# Fitting a minibinder to a carrier domain

The surface this binder covers is mostly helical. It offers a nonpolar patch of methionine, alanine, valine, phenylalanine and isoleucine side chains, along with a serine and several acidic residues. It belongs to the target, a carrier domain-containing protein from Alphaproteobacteria, and the sequence shown may be just one domain of that protein.

Target sequence: MTLTLQQLRADIAAIIEQDASAIGDGDNLIDLGLDSMRVMNLAVQWEEQGVPLDFADLIEVPTVAGLWAIVEQRQG

Starting minibinder, 70 residues: SMTPKEQVQAALRFTRASLRVARQAYRYFKKILDADPGNEGARAEVEKLERKLASLSRREVALADLERRL

Predicted starting complex, target first:
């Protein structure tokens, strides 16, 4: 399955319990509530879907824009 | 509707994905802790993940055994 930017944002919004519209592409997701537990849960979800992001990607690249750039390169 | 065997198979897939991600997280924090043994935050994460890995491993074994019996 190919993840879209819209779906990526929606998945992040759901895990941190915020509206997708409230998350700017450059916002620091850790500041918005993406703690290590939520990172693990999201990583499991994406692992099952075949999304090419792992735990380290999420911890080290905590913005929607940054994660999307990685997905584009790896899905592409 | 899913059969009992199909339900167990779904739980197995989820448990195995959880193990893969927990191993990634363990390696991430273990590297930090090995480089800085005084890092109490990294130590706490490693210890939590050791317990989580043990629990997930027991669950995987139990589910795999149940799936074979169904």
């Amino acid at each position: 399955m190919t993840l879209t930017l819209q779906q990526l944002r929606a998945d992040i919004a759901a895990i941190i319990e915020q509206d997708a519209s409230a998350i700017g592409d450059g916002d620091n997701l850790i500041d918005l509530g993406l703690d290590s537990m939520r990172v693990m849960n999201l990583a499991v979800q994406w692992e099952e879907q075949g999304v090419p992001l792992d735990f380290a990607d999420l911890i080290e690249v905590p913005t929607v824009a940054g994660l999307w750039a990685i997905v584009e390169q790896r899905q592409g | 509707s899913m059969t009992p065997k199909e339900q167990v198979q779904a739980a197995l897939r989820f448990t195995r994905a959880s193990l893969r991600v927990a191993r990634q997280a363990y390696r991430y924090f273990k590297k930090i802790l090995d480089a800085d043994p005084g890092n109490e935050g990294a130590r706490a994460e490693v210890e939590k993940l050791e317990r989580k890995l043990a629990s997930l491993s027991r669950r995987e074994v139990a589910l795999a055994d149940l799936e074979r019996r169904l």

All structures and binding changes here are computed predictions, and none has been measured.

At the start, the binder's first helix lays Phe14 and Val21 against target Val44 and gathers Ala25, Tyr28 and Phe29 around target Phe55. Its second helix reaches target Ser36 and Met40. Each step makes one or two substitutions in the reference, meaning the best design so far, and is judged against it.

## 1. Gln9Arg

Is the Gln9Arg variant expected to keep, gain or lose binding to the target? It is likely to keep it. Binder position 9, on the first helix, makes no lasting contact with the target as glutamine or as arginine. A hydrogen bond appears between binder Tyr28 and target Glu60 without evident benefit, and the reference stays.

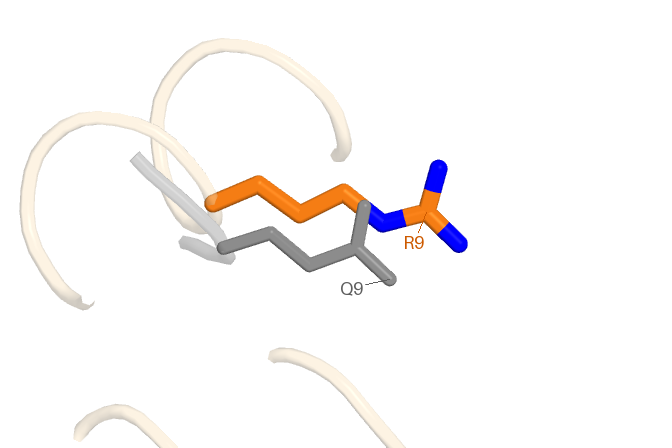
Gln9Arg, with the old side chain in gray and the new in orange; target residues, blue in the close-ups, are too distant to appear here. The close-ups each come from a single predicted structure, whose polar contacts are dashed; the text follows the consensus of the predictions, so the two can differ.

## 2. Val21Asn

Assume Val21Asn is introduced. Is binding predicted to drop? Yes, and steeply. Binder Val21 rests against target Ala43 and Val44, whereas the asparagine variant cannot be placed on the target with confidence. An amide probably suits this nonpolar spot poorly, since it would shed water without finding new hydrogen-bond partners. Valine stays.

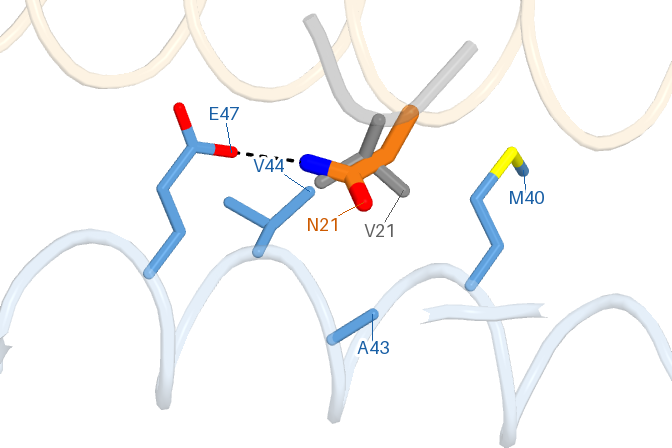
Val21Asn beside target Met40, Ala43, Val44 and Glu47.

## 3. Lys48Met

Consider Lys48Met. Does it raise, lower or preserve predicted binding? It raises it. Binder Lys48, on the second helix, has no stable contact with the target, while methionine just grazes target Met40. An uncharged, flexible chain may be a better neighbor for the nonpolar patch, though so light a touch is only a partial explanation. This variant becomes the reference.

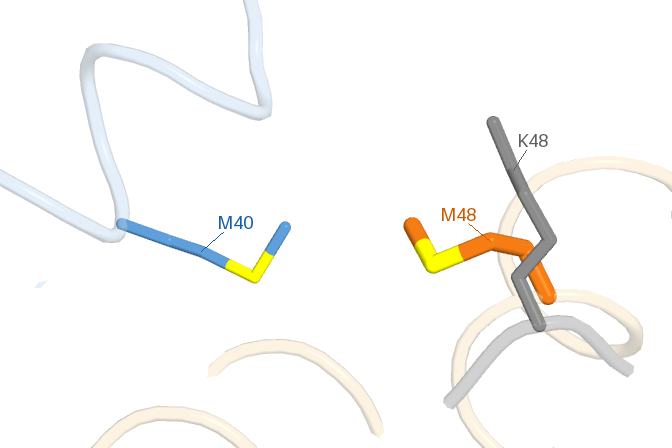
Lys48Met beside target Met40.

## 4. Gln7Glu

Does Gln7Glu make the binder less effective? No, it is predicted to bind about equally well. Neither residue at this first-helix position engages the target, so the added negative charge presumably has little to act on. The substitution is not kept.

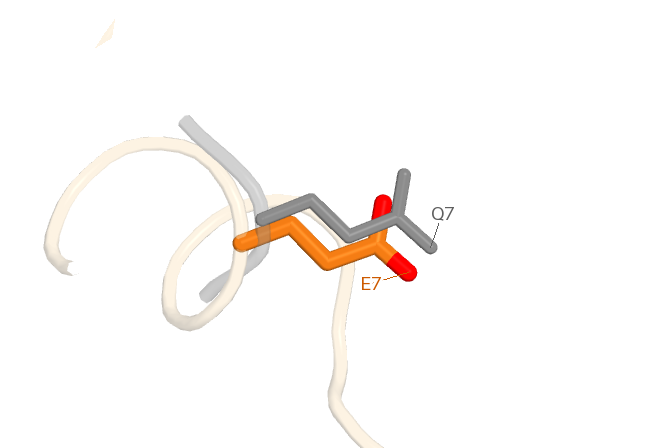
Gln7Glu, with no target residue near enough to draw.

## 5. Phe14Asn and Ala25Trp

Should we expect Phe14Asn with Ala25Trp to keep, gain or lose binding? The pair is likely to lose a great deal. Binder Asn14 retains the phenylalanine's contacts with target Val44 and Glu48 and adds a hydrogen bond to the latter. Binder Ala25 sits against target Met40 and Phe55, but tryptophan meets target Asp35, Ser36, Val39 and Ile59 instead.

The whole binder shifts: its Val21 leaves target Ala43 and Val44, and its Tyr28 leaves target Phe55. The bulky indole is the likelier cause, although neither substitution is tested alone. Both are dropped.

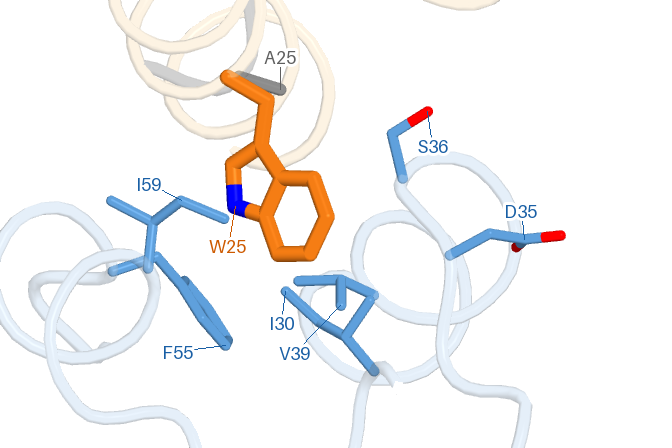
Ala25Trp, with the old binder laid onto the new pose, among target Ile30, Asp35, Ser36, Val39, Phe55 and Ile59.

## 6. Ala25Gly

Suppose Ala25Gly is introduced. Is binding predicted to fall? Yes, it is. Without the alanine methyl, binder position 25 loses target Met40 and only brushes target Phe55. Glycine probably leaves a small gap, and its flexibility may also weaken the helix. The reference keeps alanine.

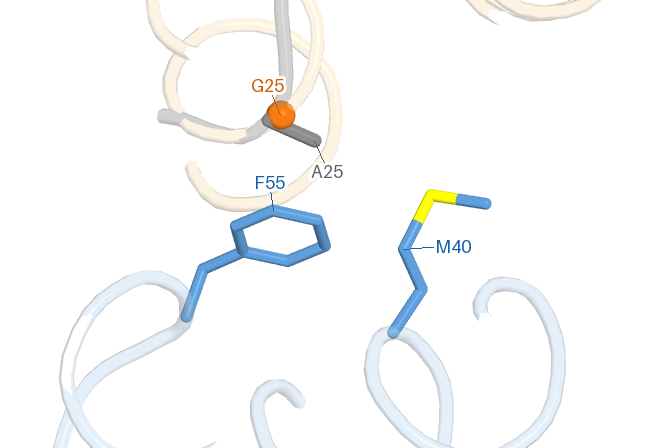
Ala25Gly beside target Met40 and Phe55.

## 7. Ala25Leu and Glu45Thr

Consider Ala25Leu with Glu45Thr. Do they raise, lower or preserve predicted binding? They lower it sharply. In the reference, binder Ala25 touches target Met40 and Phe55, and binder Glu45 hydrogen-bonds to target Ser36. The variant has no reliable placement, so its contacts are unknown. Leucine may crowd the interface and threonine may be too short to reach the serine. Neither is kept.

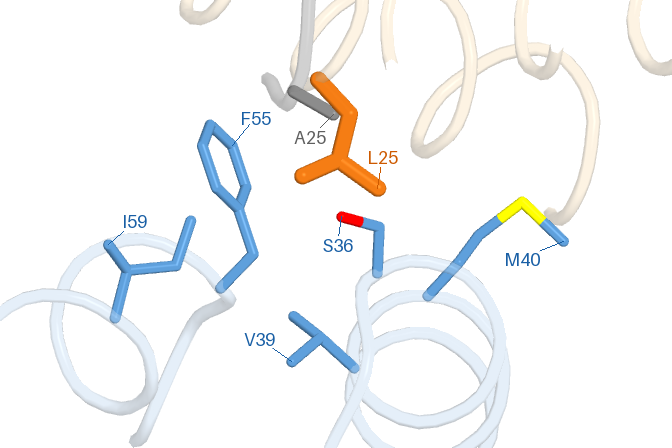
Ala25Leu among target Ser36, Val39, Met40, Phe55 and Ile59.

## 8. Leu49Val

Does Leu49Val render the binder less effective? No, it is predicted to bind more effectively. At this second-helix position, both leucine and valine lie against target Met40, so the contacts do not explain the gain. The shorter side chain might let its neighbors settle more comfortably. Val49 joins Met48 in the reference.

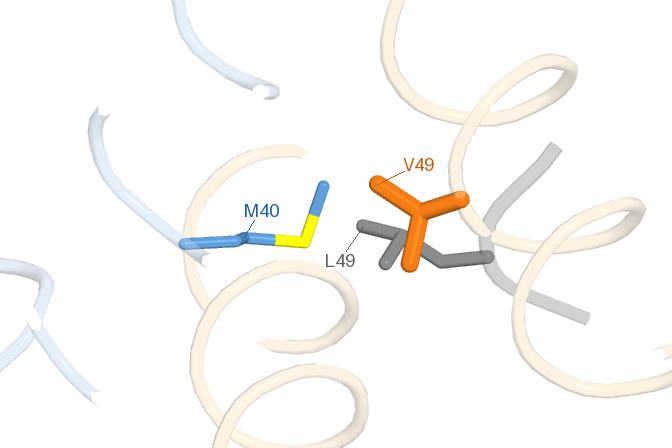
Leu49Val beside target Met40.

## 9. Ala25Phe

Would you expect the Ala25Phe variant to keep, gain or lose binding? It is predicted to lose heavily. The ring keeps alanine's partners, target Met40 and Phe55, and adds target Ser36. However, binder Phe29 loses that serine, and binder Met48 and Val49 both lose target Met40. Extra bulk here seems to prop the second helix away from the target. The reference is unchanged.

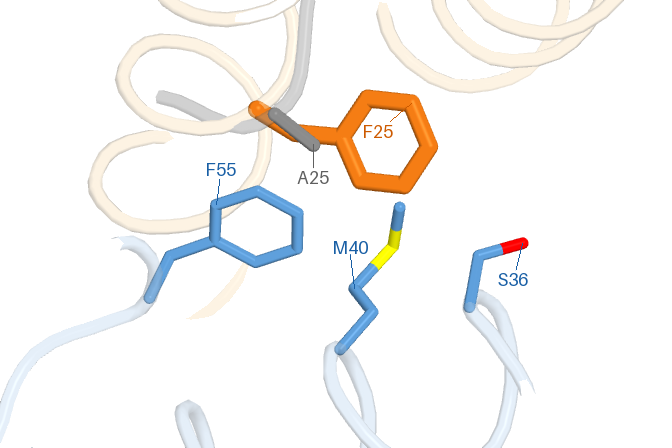
Ala25Phe among target Ser36, Met40 and Phe55.

## 10. Ser18Asn and Glu45His

Assume Ser18Asn and Glu45His are made together. Is binding predicted to drop? Yes, it drops. On the first helix, binder Asn18 presses on target Val44, which serine only skims. Binder His45 preserves the glutamate's hydrogen bond to target Ser36. The contacts give no clear reason for the loss, though an amide against valine may carry a cost. The pair is set aside.

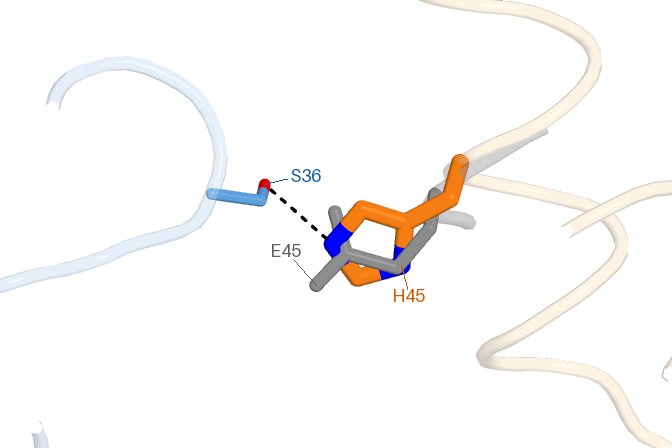
Glu45His beside target Ser36.

## 11. Phe29Met

Take Phe29Met. Does it raise, lower or preserve modelled binding? It lowers it. Binder Phe29 spans target Ser36 and Phe55, while methionine holds only Phe55. A contact gained between binder Lys52 and target Met37 does not make up the difference. A flat, rigid ring probably fills this space better than a flexible chain, and phenylalanine stays.

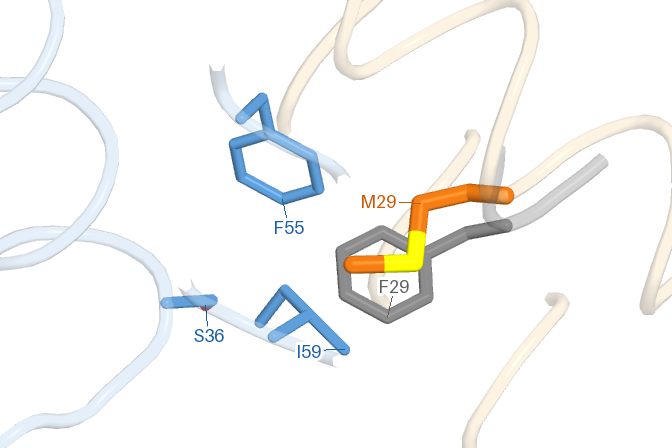
Phe29Met near target Ser36, Phe55 and Ile59.

## 12. Gln24Met and Ala25Met

Do Gln24Met and Ala25Met make the binder less effective? Yes, predicted binding is far weaker. Binder Gln24 hydrogen-bonds to the backbone of target Phe55, whereas methionine can only lean on that residue. Binder Met25 adds target Ser36 to alanine's contacts, but binder Phe29 parts from target Ser36 and Phe55, and binder Met48 from target Met40. Crowding and the missing hydrogen bond may both contribute, and neither substitution goes forward.

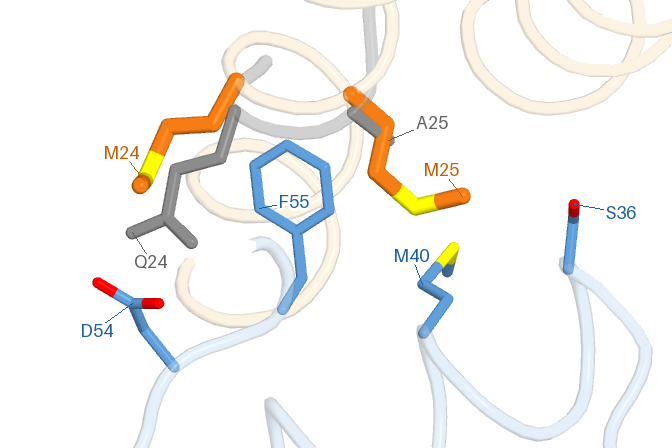
Gln24Met and Ala25Met with target Ser36, Met40, Asp54 and Phe55.

## 13. Tyr28Phe and Phe29Met

Is a variant with Tyr28Phe and Phe29Met expected to keep, gain or lose binding? It is likely to lose a lot. Binder Phe28 retains tyrosine's contacts with target Phe55, Ile59 and Glu60 and adds target Ala56, while binder Met29 again misses target Ser36.

The loss exceeds that of Phe29Met alone, suggesting that the tyrosine hydroxyl matters, at least in this pairing. It can hydrogen-bond to target Glu60, as in step 1, but the present reference shows no such bond, so the reason is uncertain. Both original rings stay.

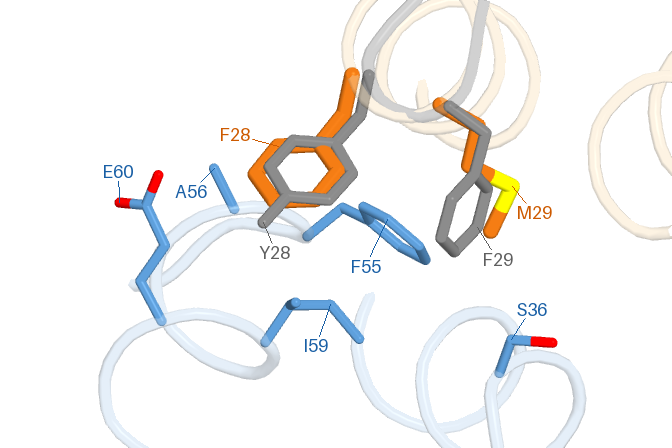
Tyr28Phe and Phe29Met with target Ser36, Phe55, Ala56, Ile59 and Glu60.

## 14. Arg20Asn and Ala25Ile

Suppose Arg20Asn and Ala25Ile are introduced. Is binding predicted to drop? Yes, by a wide margin. Binder position 20 trades its salt bridge with target Glu47 for a hydrogen bond and packing. Binder Ile25 still touches target Met40 and Phe55, but binder Phe29 and Glu45 lose target Ser36, and binder Met48 loses target Met37. Lost charge pairing and added bulk are both plausible causes. The reference stands.

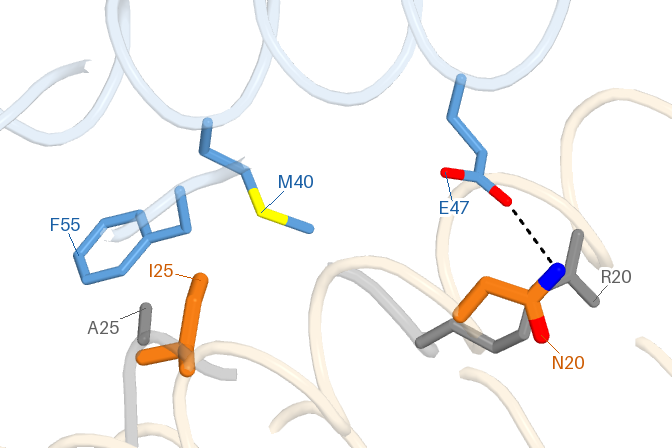
Arg20Asn and Ala25Ile with target Met40, Glu47 and Phe55.

## 15. Phe14His and Lys52Tyr

Consider Phe14His with Lys52Tyr. Do they raise, lower or preserve predicted binding? They raise it. Binder Phe14 lies against target Val44 and Glu48; histidine gives up the valine but stays on the glutamate and hydrogen-bonds to it. Binder Lys52 has no steady partner in the reference, whereas tyrosine covers target Met37 and Met40.

Meanwhile, binder Met48 loses target Met37 and binder Val49 loses target Met40. Polar rings suit carboxylates and aromatic faces suit methionines, so either substitution or both could supply the gain. Both enter the reference.

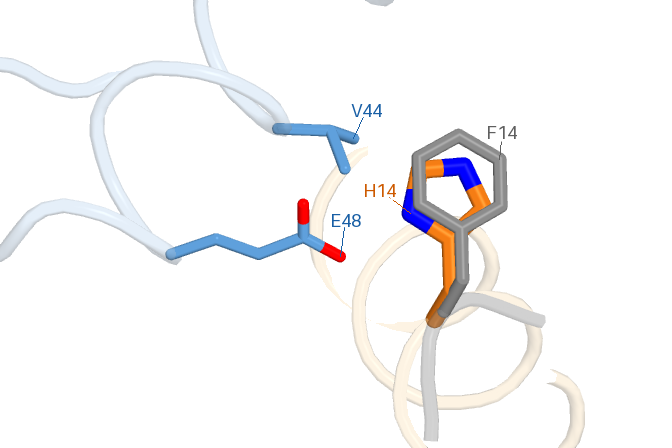
Phe14His beside target Val44 and Glu48.

## 16. Ser18Val and Gln24Arg

Do Ser18Val and Gln24Arg render the binder less effective? Yes, it is predicted to bind less well. Binder Val18 meets target Val44 more fully than serine does, and binder Arg24 forms salt bridges with target Glu47 and Asp54. Yet the glutamine's bond to the backbone of target Phe55 is gone, and binder His14 no longer packs against target Glu48. The new charge pairs may not repay those losses. Neither substitution is kept.

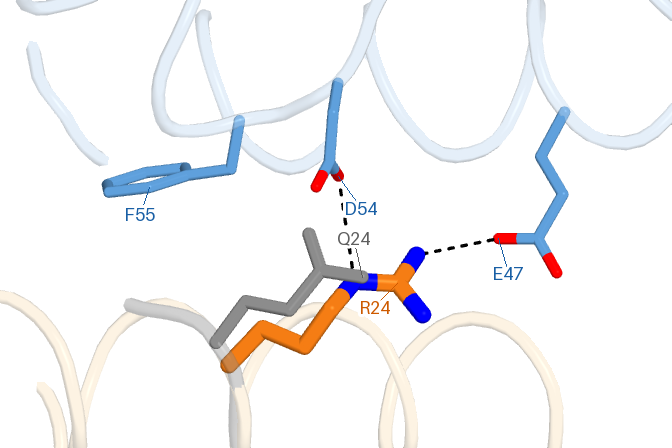
Gln24Arg with target Glu47, Asp54 and Phe55.

## 17. Val21Ile and Ala25His

Should Val21Ile with Ala25His be expected to keep, gain or lose binding? A large loss is likely. Binder Ile21 keeps valine's contacts with target Met40, Ala43 and Val44 and extends to target Glu47. Binder His25 keeps target Met40 and Phe55, but binder Phe29 again loses target Ser36. This resembles the apparent crowding in step 9, though isoleucine may share the blame. The reference stays.

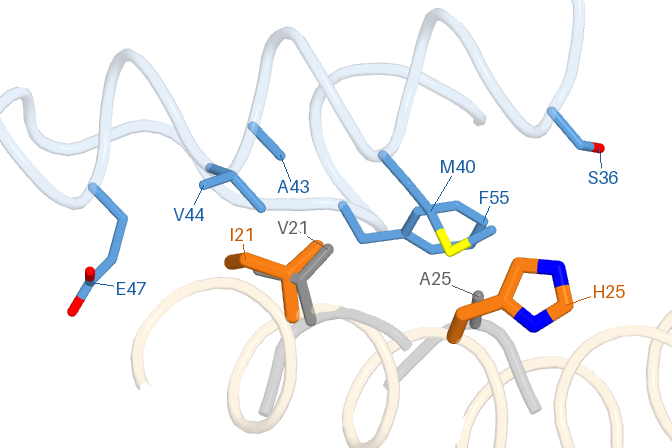
Val21Ile and Ala25His among target Ser36, Met40, Ala43, Val44, Glu47 and Phe55.

## What the target asks of a binder

The best design is the variant from step 15, carrying Phe14His, Lys48Met, Leu49Val and Lys52Tyr. It is predicted to bind far better than the start, and its interface is modelled with confidence.

Final sequence: SMTPKEQVQAALRHTRASLRVARQAYRYFKKILDADPGNEGARAEVEMVERYLASLSRREVALADLERRL

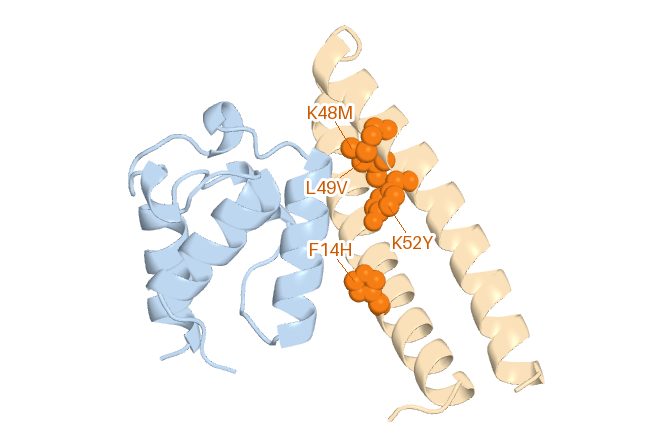
The final complex, with the target in pale blue, the binder in pale orange and the side chains that differ from the start as orange spheres.

The predictions favor a compact nonpolar center on the binder's first helix: Val21 against target Met40, Ala43 and Val44, and Ala25 against target Met40 and Phe55. Beside it they favor aromatic rings, with binder Tyr28 and Phe29 around target Phe55. On the second helix, the favored set is Met48 and Tyr52 over the target's methionines, with a small Val49 alongside.

The polar contacts in the best model run from binder His14 to target Glu48, binder Arg20 to target Glu47, binder Gln24 to the backbone of target Phe55, and binder Glu45 to target Ser36. These positions change only in paired substitutions, so their separate worth is uncertain.

The predictions argue against a polar amide at binder position 21, a flexible chain at 29 and, most consistently, replacing alanine at 25, where glycine fares worse and every variant with a larger residue fares far worse. Added charge away from the interface, at binder positions 7 and 9, makes little predicted difference.